# Substitutions in a minibinder against a SnoaL-like protein

The target is a SnoaL-like domain-containing protein from Pseudonocardiaceae.

Target sequence: MGASGDVVRQAYDVFGRGEIDQFIKLLDDSVEWNIPAELPYGGIYRSPEAVVEMMSTISNYYLTRNLEITSFDELDDLVVVRGRHFGKVTDGRDYDAGFAAFFTVHAGRIATMREYVDPGKVILVLDSLKTENAGR

Starting binder: DGEQELAKLLSGKAKNPFTIVAFYINYRKAKEAGKAEAADKILEKLIKEIKEIIEKYKGKEDDEELQLKFEKEVYKAIKEAIDELRKL

Computed backbone of the complex, before any changes:
Amino acid sequence: MGASGDVVRQAYDVFGRGEIDQFIKLLDDSVEWNIPAELPYGGIYRSPEAVVEMMSTISNYYLTRNLEITSFDELDDLVVVRGRHFGKVTDGRDYDAGFAAFFTVHAGRIATMREYVDPGKVILVLDSLKTENAGR
Amino acid sequence: DGEQELAKLLSGKAKNPFTIVAFYINYRKAKEAGKAEAADKILEKLIKEIKEIIEKYKGKEDDEELQLKFEKEVYKAIKEAIDELRKL
């Protein structure tokens, strides 16, 4: 029963602390989680389990992954988060990529998420890692 | 019960929750496959290593170079533990 924005804020908060079970509880059982296809972990993930498995794959690419939220907008069931992810990839190079994430929230759970990210700043940094991380 | 302990140790210290997710997924798979005792020993070993790394860098949070070394050591320890879990 919380506001849609509160659900999304809580999702970022619990995930950032590594509280995986609390994060899963915020996802609808039929969640649709869309990551840009240009990323090595991109695709559409259609269950909480698939989302968490995809997030496990992300660990192969980033040494550190900091988050700065620059805006947080809510209209009814829609929540739009804009910000940047930055830090070091696993070979030590810097990255800094802006993003926008569009959430829909139904019955206190995230029903959909679609992310847009500057692919040039992320893809260029990640390309050299693809051969090292294949099969992980 | 140590399933939350890794997350609690690293909260506010390491900036990569994805490695924690990756560890616990593999930890749970090992337990579901009947390897709970071996998985628990791997978790205990990792917790000990993380505590040692945290102590090694205690009080050095303002040094960007040392903070990066901390992150690399934590990353390596978790990745090695994941590899051990996958061999079970």

All structures and changes in binding described here are computational predictions, not experimental observations.

## Pro17 to Asn, Thr19 to Ser, Lys72 to Phe and Tyr75 to Phe

In the binder, Pro17 rests against target Phe15 and Gly16, Thr19 grazes target Ser59, and Lys72 meets target Leu63. Tyr75 lies against target Leu63 and Thr90 and hydrogen-bonds to the Ser59 backbone. The design comes out far behind the start in the prediction. Asn17 adds backbone hydrogen bonds, but Phe75, lacking a hydroxyl, loses the bond to Ser59. That may contribute, though no substitution is isolated.

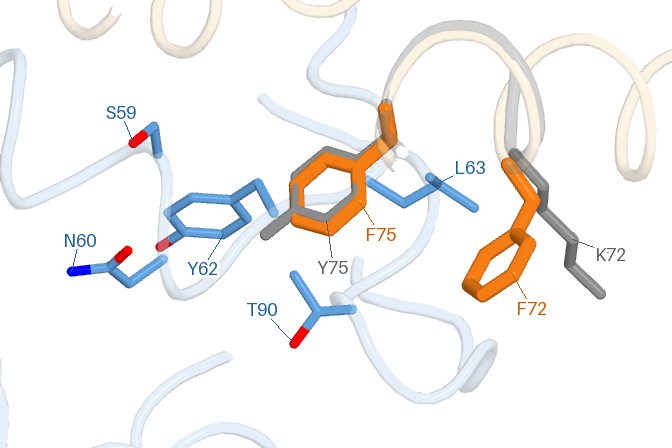
Tyr75 to Phe and Lys72 to Phe near target Ser59, Leu63 and Thr90, with old side chains gray, new ones orange and target residues blue. The close-ups each come from a single predicted structure, whose polar contacts are dashed; the text goes by what most predictions agree on, which may be fewer bonds.

## Ser11 to Tyr

Ser11, in a binder loop, only brushes target Arg17. The calculation favors the substitution, making this the best design so far. Tyr11 lies against target Gly16 and Arg17, probably because its ring reaches surface that serine cannot. Binder Tyr24 also gains a hydrogen bond to target Asp21.

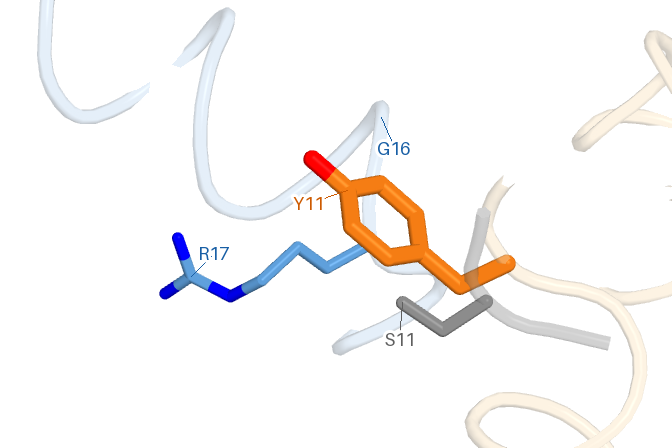
Ser11 to Tyr beside target Gly16 and Arg17.

## Asn16 to Leu

The binder's loop residue Asn16 hydrogen-bonds to the backbone of target Tyr62 and Leu63. Leucine is predicted to be tolerated, about level with the best design so far, and is not kept. It cannot make those bonds and only skims Leu63, so they appear dispensable here.

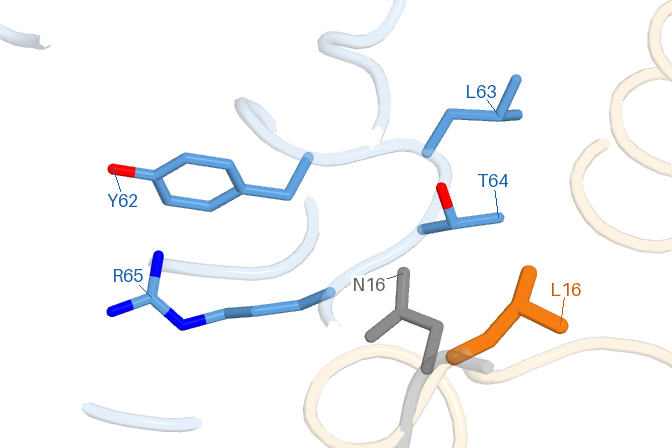
Asn16 to Leu beside target Tyr62, Leu63, Thr64 and Arg65.

## Phe18 to Leu

Phe18, on the binder's second helix, nestles among target Phe15, Met55, Ile58, Ser59 and Arg65. Leucine is disfavored by the calculation. It retains the other neighbors but loses Arg65, suggesting that an aromatic ring fills this largely hydrophobic site better.

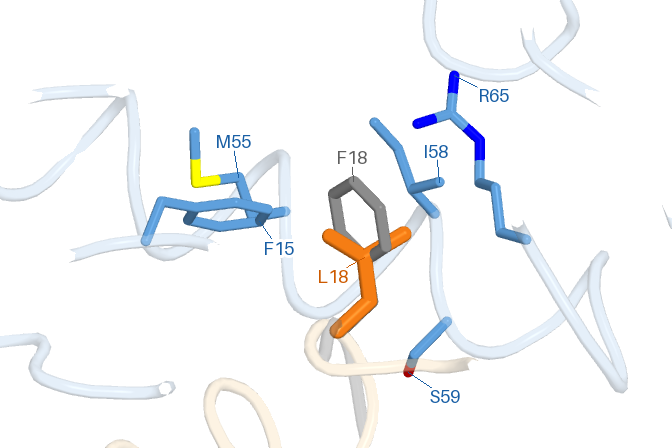
Phe18 to Leu among target Phe15, Met55, Ile58, Ser59 and Arg65.

## Ala22 to Met

Ala22, a turn further along that helix, sits against target Ser56. Methionine is predicted to be severely damaging. It still touches Ser56, and the contacts do not explain the penalty. Possibly the helix approaches too closely for a long side chain to fit comfortably.

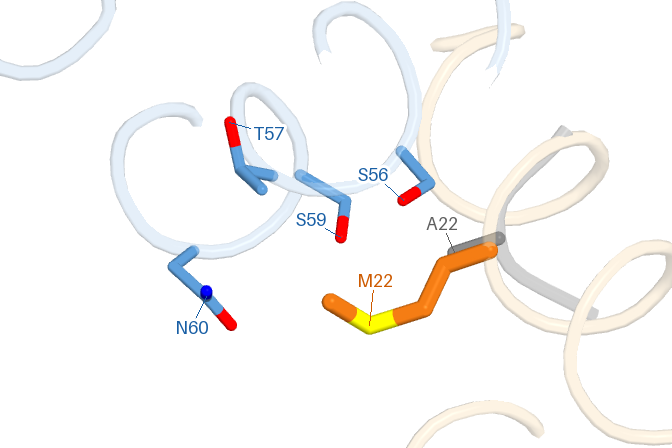
Ala22 to Met near target Ser56, Ser59 and Asn60.

## Phe18 to Leu and Glu71 to Met

Binder Phe18 occupies the site around target Phe15, while Glu71, on the fourth helix, touches target Thr64. The pair falls far behind in the prediction, and the binder cannot be placed reliably. Leu18 is already unfavorable alone, but there are no dependable contacts to show what Met71 does.

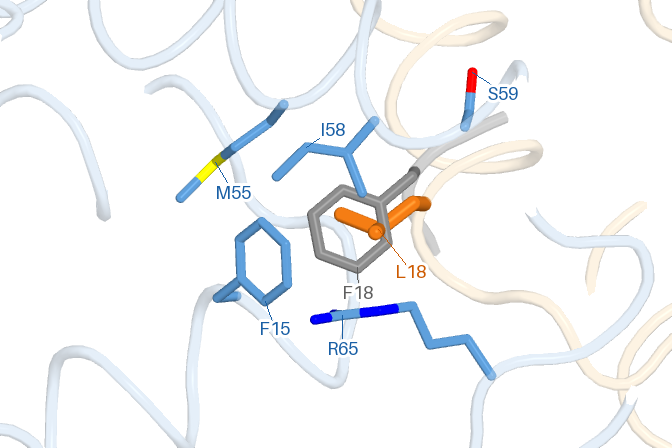
Phe18 to Leu with target Phe15, Met55, Ile58 and Arg65.

## Glu71 to Lys

This substitution reverses the charge of the binder residue touching target Thr64. The calculation disfavors it. Lys71 keeps that contact, while binder Tyr11 loses target Gly16 and binder Lys15 loses Thr64. Repulsion from the target's nearby Lys88 is a plausible cause.

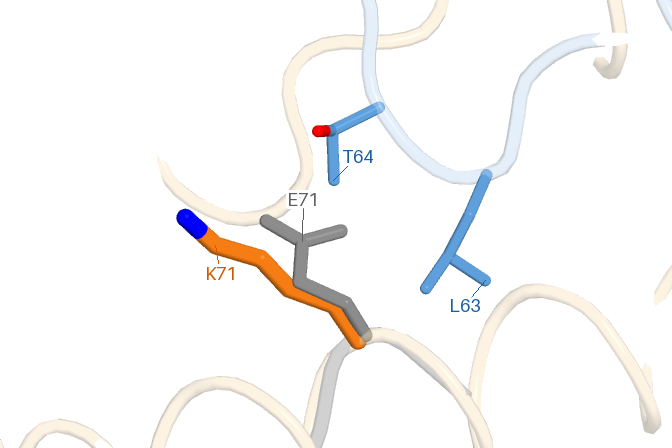
Glu71 to Lys beside target Leu63 and Thr64.

## Gln4 to Arg, Phe18 to Pro, Lys72 to His and Tyr75 to Ser

Binder Gln4 has no consistent partner, but Phe18 fills the site by target Phe15, and Lys72 and Tyr75 both meet target Leu63. The calculation strongly disfavors this design and finds no trustworthy binding arrangement. Removing both aromatic rings and putting proline into a helix are likely liabilities, though their effects cannot be separated.

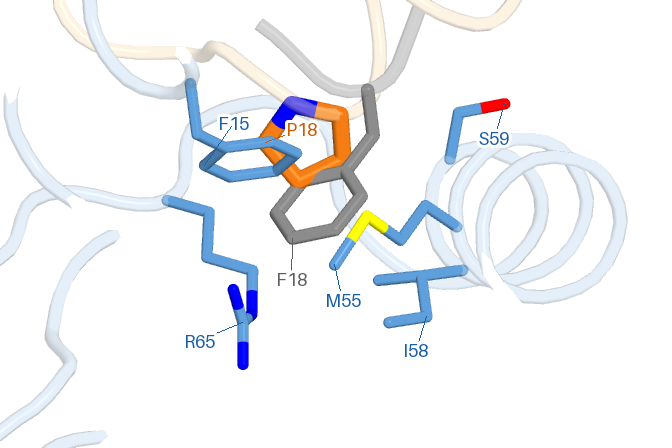
Phe18 to Pro with target Phe15, Met55, Ile58 and Arg65.

## Lys15 to Gln and Glu71 to Leu

Lys15, in the binder loop, touches target Thr64 and Asn66 and makes a backbone-to-backbone hydrogen bond with Arg65. Binder Glu71 also touches Thr64. The pair comes out ahead in the prediction and becomes the best design so far.

Gln15 keeps only the backbone bond, while Leu71 spreads across target Leu63, Thr64 and Lys88. Broader nonpolar contact may help, as may removing a positive charge near Arg65, but neither substitution is tested alone. The gain comes even though binder Tyr11 loses its target contacts.

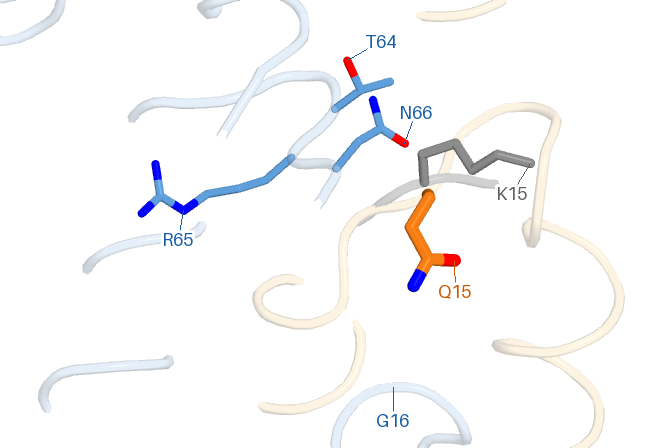
Lys15 to Gln near target Gly16, Thr64, Arg65 and Asn66.

## Asn16 to Gln, Val21 to Thr, Ile25 to Val and Tyr75 to Met

Binder Asn16 bonds to the backbone of target Tyr62 and Leu63. Val21 sits among target Phe15, Ile20, Val52, Met55 and Ser56, Ile25 touches target Val52, and Tyr75 bridges target Ser59, Leu63 and Thr90. Together the substitutions are predicted to be very damaging.

Gln16 switches to the backbone of target Arg17, and Val25 keeps its partner. Thr21 loses Phe15 and Ile20, while Met75 retains only a contact with Ser59. Thinner hydrophobic contact at both positions is a reasonable explanation.

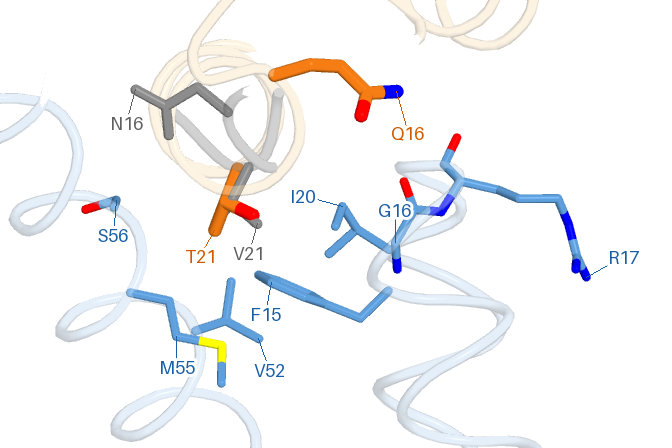
Val21 to Thr and Asn16 to Gln near target Phe15, Arg17, Ile20 and Met55.

## Pro17 to Glu and Ala22 to Val

Binder Pro17 leans on target Phe15, and Ala22 on target Ser56. This design lands far behind in the prediction, with no reliable placement on the target. Branched valine may crowd the space that methionine seemed to, or a charge beside Phe15 may be costly.

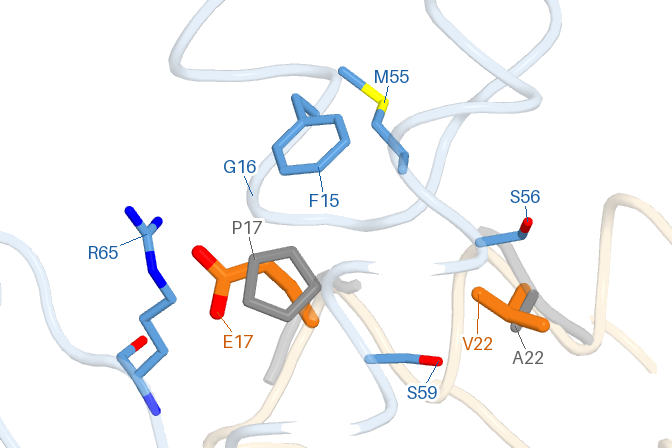
Ala22 to Val and Pro17 to Glu with target Phe15, Gly16 and Ser56.

## Gln4 to His and Tyr75 to Gln

Binder Gln4 now touches target Glu19, and Tyr75 still spans target Ser59, Leu63 and Thr90. The pair is heavily disfavored by the calculation. His4 keeps its partner. Gln75 preserves the Ser59 backbone bond and the Leu63 contact but loses Thr90, hinting that a hydrogen bond cannot substitute for the ring.

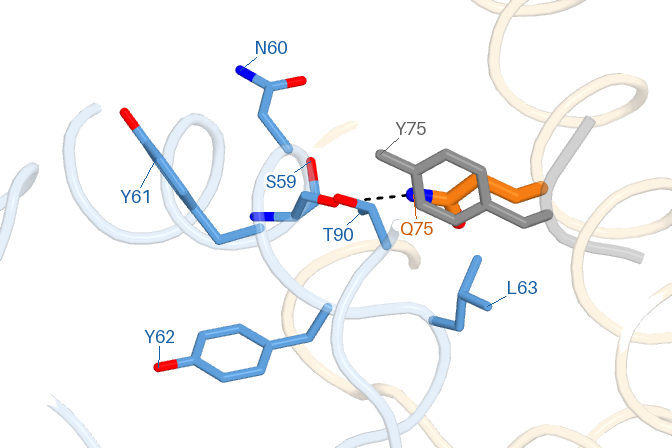
Tyr75 to Gln near target Ser59, Leu63 and Thr90.

## Tyr75 to Lys

Here the binder tyrosine that meets target Ser59, Leu63 and Thr90 is changed alone. The predicted damage is large. Lys75 still bonds to the Ser59 backbone but leaves Leu63 and Thr90. Since the design carrying Phe75 keeps the ring and also fares badly, the position probably needs both ring and hydroxyl.

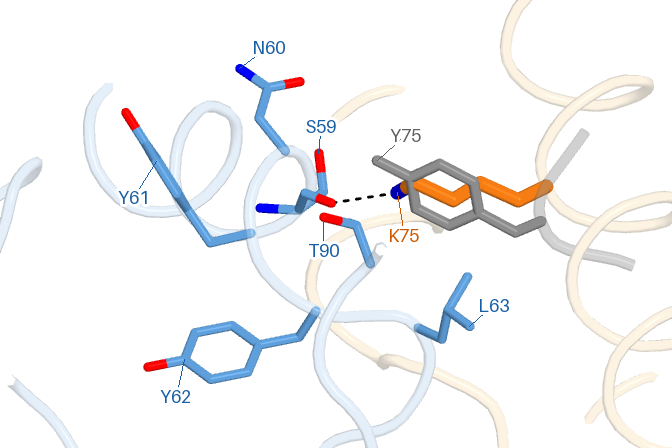
Tyr75 to Lys near target Ser59, Leu63 and Thr90.

## Phe18 to Tyr, Ile25 to Gly, Leu71 to Glu and Lys79 to Gln

Binder Phe18 sits by target Phe15, Ile25 touches target Val52, Leu71 covers target Leu63, Thr64 and Lys88, and Lys79 hydrogen-bonds to target Ser59 and Asn60. The combination comes out behind in the prediction.

Tyr18 keeps all of phenylalanine's neighbors. Gly25 loses Val52, Gln79 loses its hydrogen bonds, and Glu71 gives up Leu63 while forming a salt bridge with Lys88. The bridge apparently cannot offset these losses, and glycine may also loosen the helix.

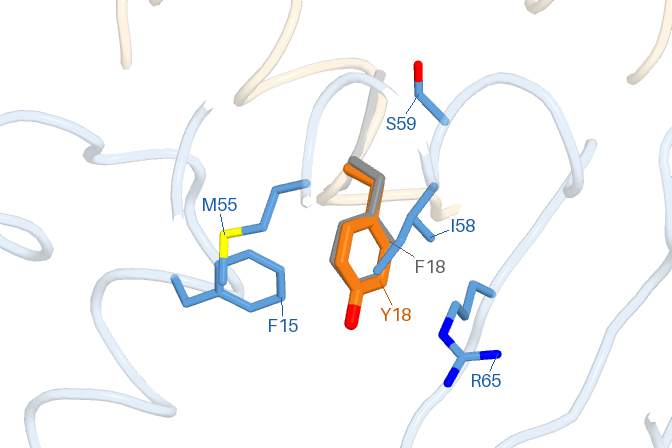
Phe18 to Tyr among target Phe15, Met55, Ile58, Ser59 and Arg65.

## Glu3 to Met, Phe18 to Tyr, Thr19 to Ile and Gln67 to Asn

Binder Glu3 grazes target Gly18, Phe18 fills its usual site, Thr19 skims target Ser59, and Gln67 has no steady partner. The design is predicted to be advantageous and becomes the best design so far.

Tyr18 keeps the same neighbors, Ile19 settles against Ser59, and binder Gln15 gains a hydrogen bond to the backbone of target Gly16. Met3 and Asn67 make no lasting target contact. The fuller contact at 19 may help, but no single substitution can take the credit.

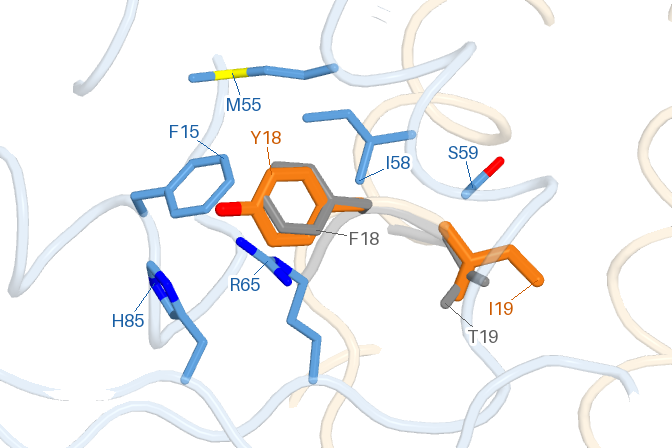
Phe18 to Tyr and Thr19 to Ile near target Phe15, Met55, Ser59 and Arg65.

## Lys72 to His and Tyr75 to Arg

Binder Lys72 and Tyr75 both touch target Leu63, with Tyr75 also reaching Thr90 and the Ser59 backbone. The calculation disfavors the pair. His72 keeps Leu63. Arg75 bonds to the backbone of target Ser59 and Tyr62 but loses Leu63 and Thr90, again suggesting that polar bonds do not replace the ring.

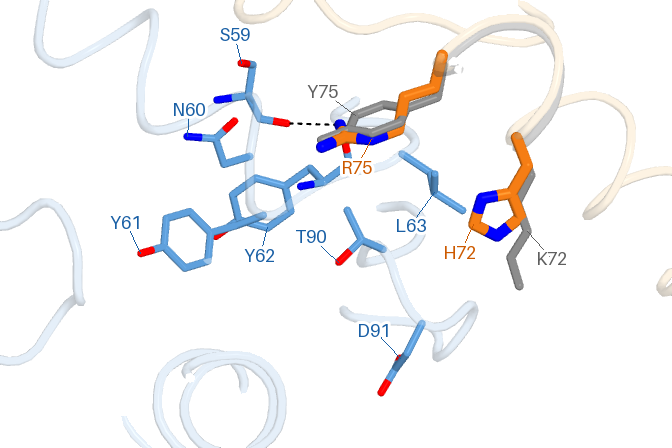
Tyr75 to Arg and Lys72 to His near target Ser59, Tyr62, Leu63 and Thr90.

## The final design and what the target wants

The best design overall carries Glu3 to Met, Ser11 to Tyr, Lys15 to Gln, Phe18 to Tyr, Thr19 to Ile, Gln67 to Asn and Glu71 to Leu. It comes out far ahead of the start in the prediction, with a confidently modelled interface.

Final binder: DGMQELAKLLYGKAQNPYIIVAFYINYRKAKEAGKAEAADKILEKLIKEIKEIIEKYKGKEDDEELNLKFLKEVYKAIKEAIDELRKL

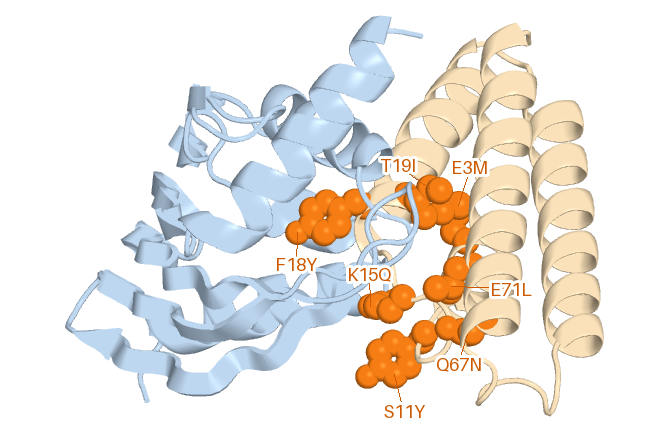
The final complex, with the target pale blue, the binder pale orange and side chains that differ from the start as orange spheres.

On the binder's second helix, the predictions favor an aromatic residue at 18 in the site lined by target Phe15, Met55 and Ile58, and a small alanine at 22 against target Ser56. Nonpolar Pro17, Ile19, Val21 and Ile25 complete this face, although none is tested alone.

On the fourth helix they favor tyrosine at 75, whose ring covers target Leu63 and Thr90 while its hydroxyl bonds to the Ser59 backbone. The best design also has Leu71 against Leu63 and Lys79 bonding to target Ser59 and Asn60. In the loop, position 15 pairs with the backbone of target Arg65, and 16 accepts asparagine or leucine. Tyrosine at 11 helps when introduced, though its contacts do not persist.

The calculations argue against shrinking 18, enlarging 22, placing lysine at 71, and giving up hydrophobic contact in exchange for polar bonds.